Engineer: The target is the bacterial mRNA interferase YafQ: MLKPIYTRQFAKDLKKMQKPGKSPKKIKNIMDDLVNEIPLDVKHRDHKLIGYYKGRRECHVEADWLLIYKATEKEIIFERTGTHSDLFD

The starting minibinder is: QNESNNDEDVTEAELESARREALAMIDSGEIVITGEEGEGEDDIRYLIALIAALAILAARRRAQ

Co-folded model of the target and the binder:
């Protein structure tokens, strides 16, 4: 089980994603699996990032709802969440 | 398709209890919030605590 670390920007990102049809339960379930080192379902397309986010991973909560995180052997840092536009504009 | 979760079976009392636990874990450093402090720190703490509380309850249901 990894020690969860949350950035303040992640919390702000998450607050912005509070919209009709965007259930916080979906991202919570993914985050719980990541903390407990349970492999994500392939539908979430979990993968490494390059460039600015080198060393981080991205997964898809929904088609246009992303979670950016960094995991070590002991810790997991939830860095950002949001749409592609929010995160890469 | 959206994956269904049994979190809707959680009572308000259970959620509030788990949120208090999560806040205590933030205070103890077991849950870490990082980055520059600024406006809205109370909102940030409560949002993080809410997410952590849902994870605590989900983990407890899986253990049963």
């Amino acid at each position: 089980m990894l020690k969860p670390i949350y950035t303040r920007q992640f919390a702000k990102d998450l607050k912005k994603m509070q919209k009709p049809g965007k259930s916080p339960k979906k991202i919570k379930n993914i985050m719980d699996d990541l903390v407990n080192e349970i492999p994500l379902d392939v539908k979430h397309r979990d993968h490494k990032l390059i460039g600015y986010y080198k060393g981080r991973r991205e997964c898809h909560v929904e088609a246009d709802w992303l979670l950016i995180y960094k995991a070590t052997e002991k810790e997991i840092i939830f860095e950002r969440t949001g749409t592609h536009s929010d995160l890469f504009d | 398709q959206n994956e269904s979760n049994n979190d809707e079976d959680v009572t308000e009392a259970e959620l509030e209890s788990a949120r208090r636990e999560a806040l205590a874990m933030i205070d103890s450093g077991e849950i870490v919030i990082t980055g520059e402090e600024g406006e809205g720190e109370d909102d940030i703490r409560y949002l993080i605590a809410l997410i952590a509380a849902l994870a605590i309850l989900a983990a407890r249901r899986r253990a049963q």

Analyst: All the structures and binding effects here are computed predictions, not measurements.

Engineer: With the starting design as the reference, what does the binder mutation D7E do?

Analyst: D7 sits in a loop and has no lasting contact with the target. Predicted affinity is essentially unchanged. Glutamate carries the same charge a little farther out and finds no partner either.

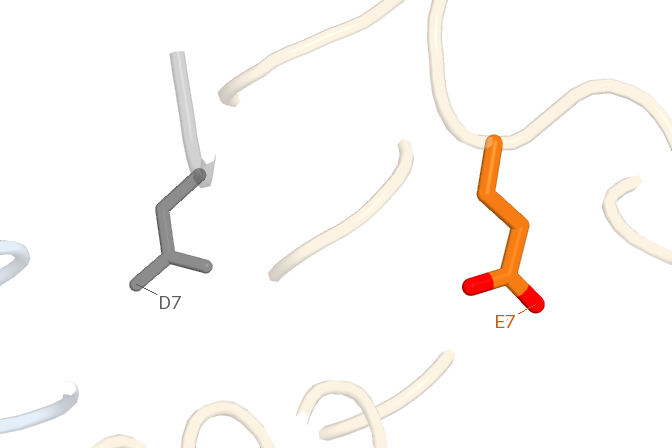
D7E, with the old binder overlaid on the new pose and no target residue near enough to draw; close-ups show old side chains in gray, new ones in orange and target residues in blue. These views use one predicted model apiece and draw its polar contacts as dashes; the discussion ignores those that don't recur across predictions.

Engineer: And E8D, next door?

Analyst: E8 only grazes target K25. The mutant ranks level with the reference. The shorter aspartate has no stable contact, and binder I51 loses its packing against target M31, at no evident cost.

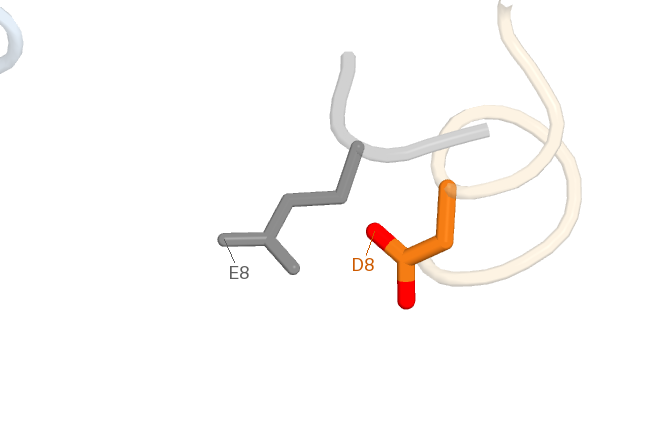
E8D, with the old binder overlaid on the new pose and no target residue in range.

Engineer: What about A52L, in helix 2?

Analyst: A52 lightly brushes target Y6. Predicted affinity decreases sharply. The mutant cannot be placed reliably on the target, so the cause is uncertain, but there may be room here for only a small side chain.

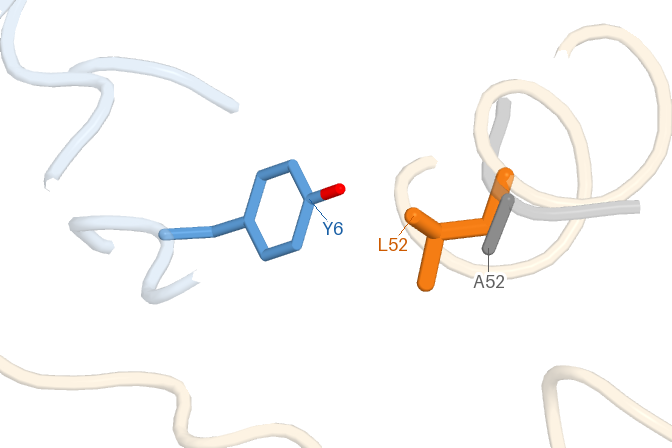
A52L beside target Y6.

Engineer: How does N5Y fare?

Analyst: N5 is a loop residue with no regular target partner. The ranking hardly moves. Tyrosine settles into no contact of its own, and the salt bridge from binder R62 to target D32 drops out.

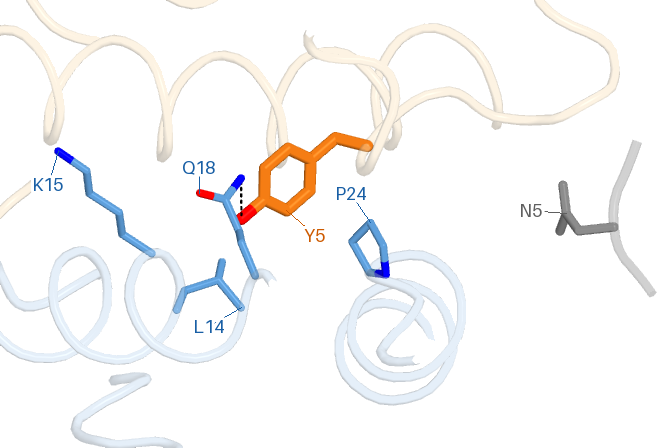
N5Y with target L14, K15, Q18 and P24, the old binder overlaid on the new pose.

Engineer: What happens with N2E+T34W?

Analyst: N2 has no lasting contact. T34, in a loop, rests against target I5 and T7, and its backbone hydrogen-bonds to those of Y6 and R8. The pair is predicted to weaken binding, and no dependable pose emerges. A bulky tryptophan might disturb that backbone pairing, though the mutations cannot be judged separately.

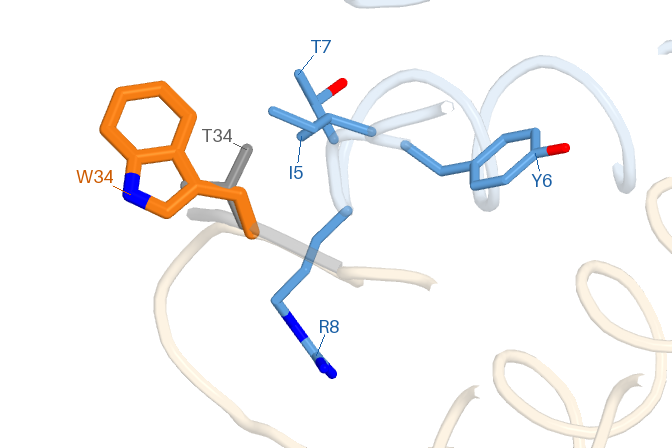
T34W with target I5, Y6, T7 and R8.

Engineer: And N5E?

Analyst: Again the starting point is the unengaged N5. This mutant scores alongside the reference. Glutamate, like tyrosine, makes no persistent contact, which suggests a tolerant position.

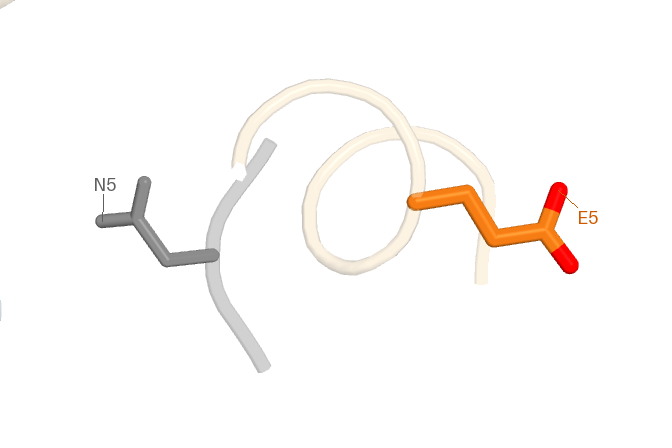
N5E, with the old binder overlaid on the new pose and no target residue in range.

Engineer: What does V32P do?

Analyst: Loop residue V32 touches target I5 and pairs its backbone with P4 and Y6. Predicted affinity stays about the same. Proline has no amide hydrogen to donate and loses the P4 bond, but keeps the Y6 bond and lies against target K3 and I5. That packing may offset the losses, which include binder T34's contacts with I5 and T7 and R62's bridge to D32.

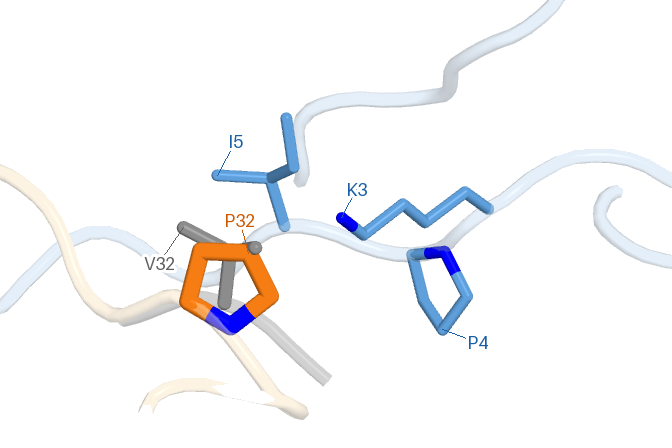
V32P with target K3, P4 and I5.

Engineer: How about L47I?

Analyst: L47, in helix 2, leans on target K15. The mutant ranks higher and becomes the reference. Isoleucine reaches target A11 and L14 as well as K15, while binder I51 shifts from target L14 to K28. Branching nearer the backbone probably fits this face of the target helix better.

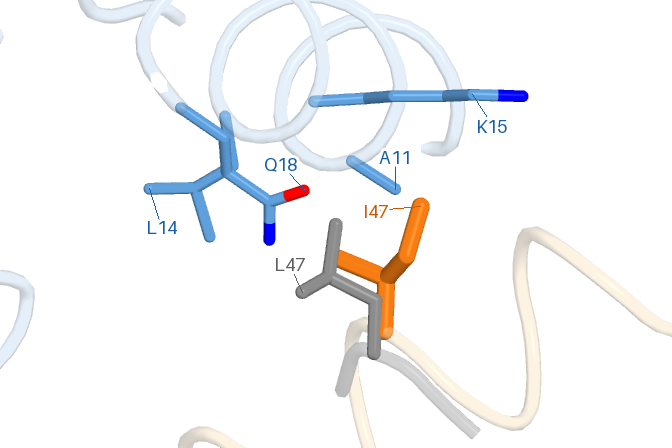
L47I with target A11, L14, K15 and Q18.

Engineer: From there, what about D7L+I47V?

Analyst: D7 is still unengaged, and I47 touches target A11, L14 and K15. Predicted affinity increases, so both mutations are carried forward. L7 just skims target K28, while V47 keeps A11 and L14 but lets go of K15. A compact branched residue may be enough at 47, but neither mutation can be credited alone.

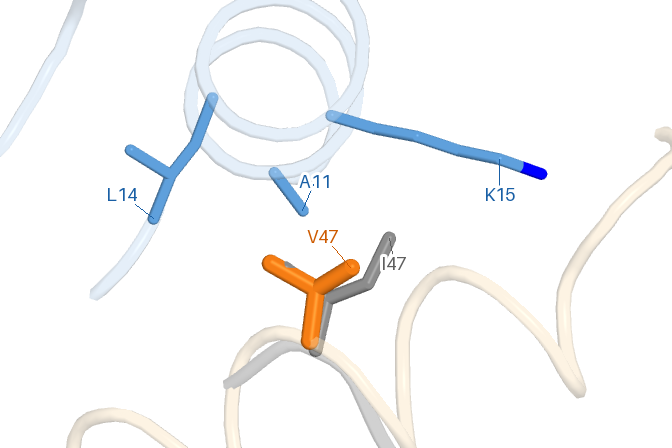
I47V with target A11, L14 and K15.

Engineer: What does A55W do?

Analyst: A55, in helix 2, makes only glancing contact with target K28 and D32. The mutant scores below the reference. Tryptophan lies against target M1, D32 and V35 and hydrogen-bonds to D32, so the contacts alone don't explain the drop. The large ring may be awkward to accommodate.

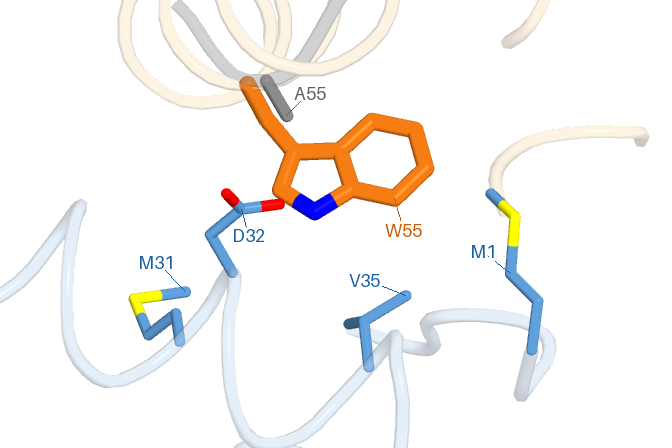
A55W with target M1, M31, D32 and V35.

Engineer: And E41Q?

Analyst: E41, in helix 2, lies against target R8 and forms a salt bridge with it. The mutation is predicted to weaken binding greatly. Glutamine scarcely reaches R8, and binder I33 loses its backbone hydrogen bond to that residue. Since the side chain is nearly the same size, the missing charge is the likely cause.

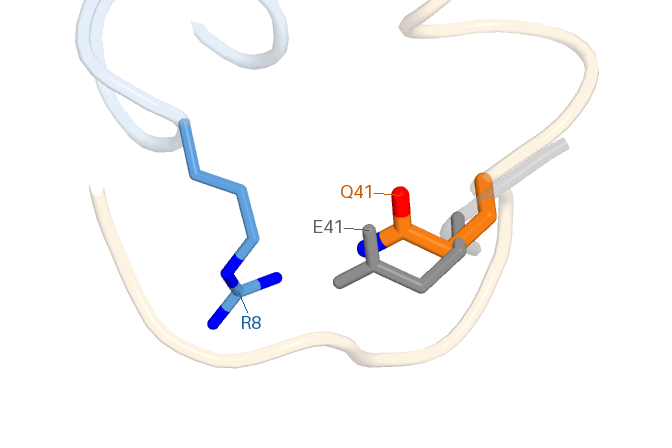
E41Q beside target R8.

Engineer: How does T34H+L54K compare?

Analyst: T34 pairs with the target strand at Y6 and R8 and touches I5 and T7, while L54, in helix 2, rests on target K28. This mutant ranks far lower, with no trustworthy binding pose. Lysine could be repelled by K28, histidine could upset the strand pairing, or both could contribute.

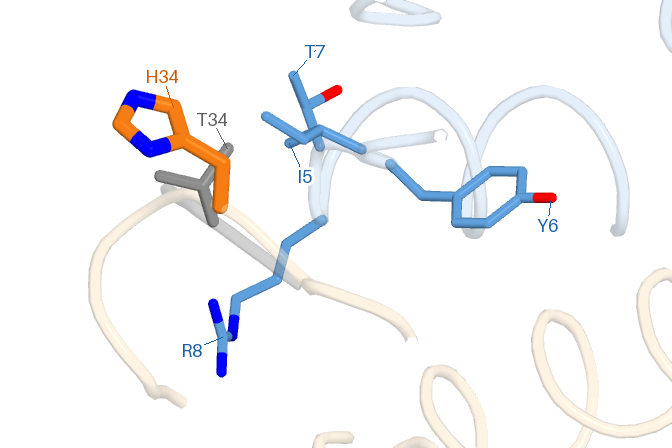
T34H with target I5, Y6, T7 and R8.

Engineer: What about I44P?

Analyst: I44, in helix 2, sits against target R8 and A11. There is a large decrease in predicted affinity. Proline keeps only R8. Binder I33 and G35 lose their backbone hydrogen bonds to R8, and I33 its packing there, although binder D42 picks up target K12. Proline probably distorts the helix and displaces the neighboring loop.

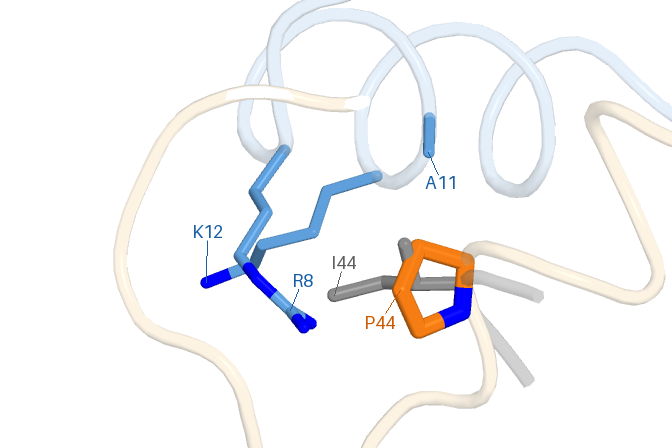
I44P with target R8, A11 and K12.

Engineer: And E39F?

Analyst: E39, in the loop before helix 2, only brushes target K12. The mutant scores far below the reference and has no reliable pose. So faint a contact doesn't account for that; perhaps the loop needs a polar residue here, or a negative charge near this basic surface.

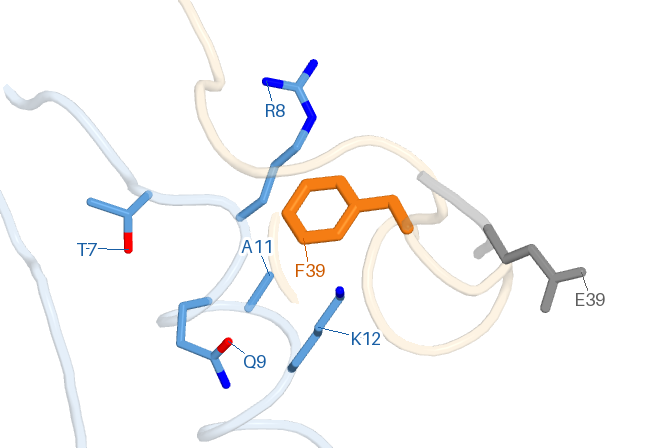
E39F overlaid on the earlier design's pose, with target T7, R8, Q9, A11 and K12.

Engineer: What does I48L do?

Analyst: I48, in helix 2, nestles against target Y6 and A11. Predicted affinity decreases. Leucine keeps both partners and binder V47 gains target K15, but binder I51 loses Y6 and I33 loses its backbone bond to R8. The different branching seems to unsettle the surrounding fit.

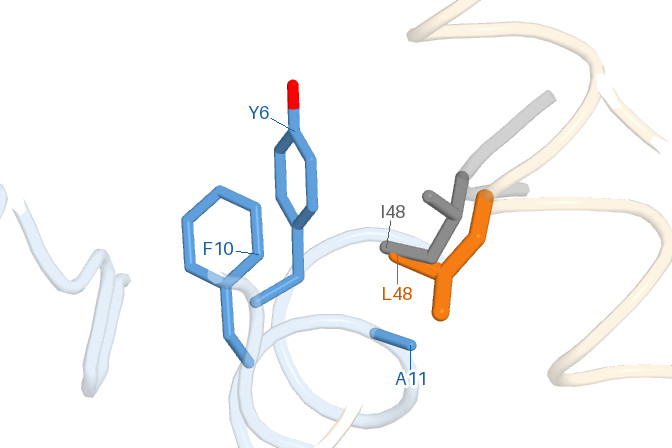
I48L with target Y6, F10 and A11.

Engineer: How about A55L?

Analyst: A55 still only grazes target K28 and D32. This mutation is predicted to strengthen binding greatly, and the mutant becomes the reference. Leucine packs against target K28, M31 and D32, while binder V47 gains K15 and R62 bridges to D32. It plausibly fills a space that alanine leaves open and tryptophan is too large to fit.

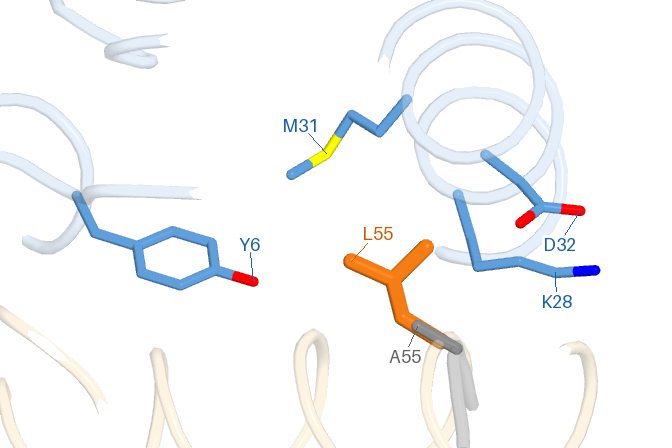
A55L with target Y6, K28, M31 and D32.

Engineer: And L54E+R62Y?

Analyst: L54 covers target P24 and K28, and R62, farther along helix 2, forms a salt bridge with target D32. The pair ranks much lower. E54 gains a salt bridge to K28 but gives up P24, Y62 finds no lasting partner, and binder L55 loses K28, although T34 gains a backbone bond to target R8. Lost nonpolar packing, the lost D32 bridge, or both could be responsible.

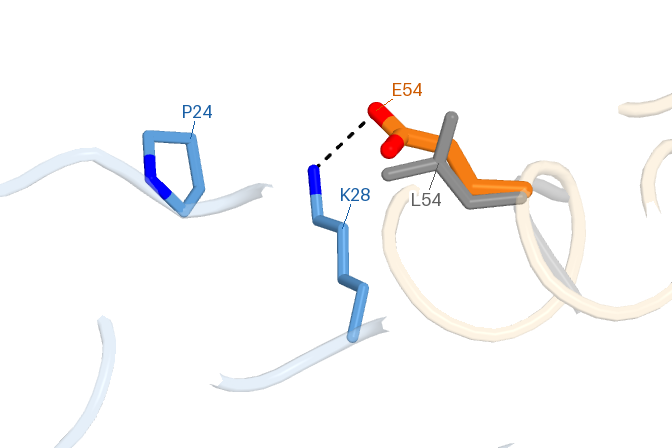
L54E with target P24 and K28.

Engineer: What does D43E do?

Analyst: D43, in helix 2, forms a salt bridge with target K15. Predicted affinity holds about even, so the reference stays. Glutamate keeps the bridge and adds packing against K15, suggesting that either acid serves.

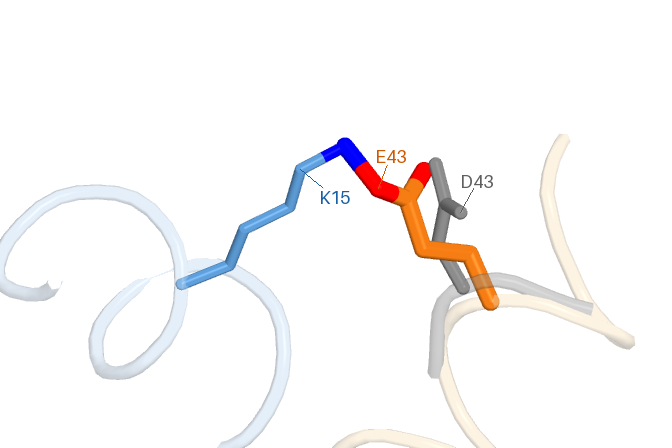
D43E beside target K15.

Engineer: Which design ranks highest overall?

Analyst: The one carrying D7L+L47V+A55L, which scores far above the start and has a confidently predicted interface: QNESNNLEDVTEAELESARREALAMIDSGEIVITGEEGEGEDDIRYVIALIAALLILAARRRAQ

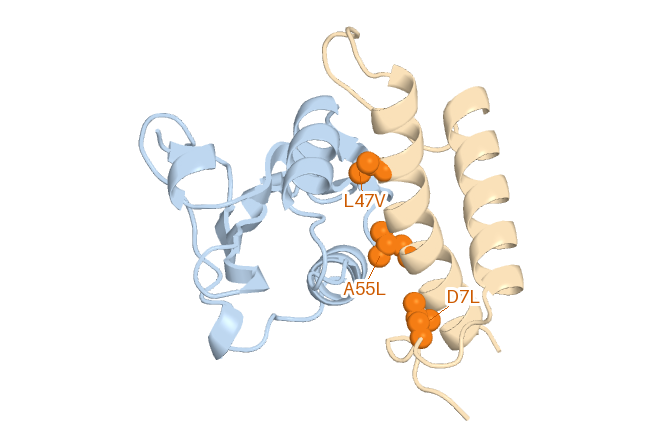
The final complex, with the target in pale blue, the binder in pale orange and side chains that differ from the start as orange spheres.

Engineer: So what does this target want from a binder?

Analyst: The predictions favor a loop, binder residues 31 to 35, running along the target strand, with V32 and T34 supplying backbone hydrogen bonds around target Y6 and R8. They also favor complementary charges: binder E37 and E41 at target R8, either acid at 43 for target K15, and possibly R62 for target D32. The evidence for charge is clearest at 41.

Helix 2 does best with a closely fitted nonpolar face. That means isoleucine at 44 and 48 around target Y6, R8 and A11, and valine or isoleucine at 47 against A11 and L14. Farther along, binder I51, L54 and L55 cover the patch formed by target L14, P24, K28 and M31, with leucine at 55 preferred over both alanine and tryptophan.

The predictions argue against proline at 44, leucine at 48 or 52, phenylalanine at 39 and removing the charge at 41. Aromatic residues at 34 and charges at 54 are suspect too, though they appear only in double mutants. The single substitutions at binder positions 5, 7 and 8 make little predicted difference.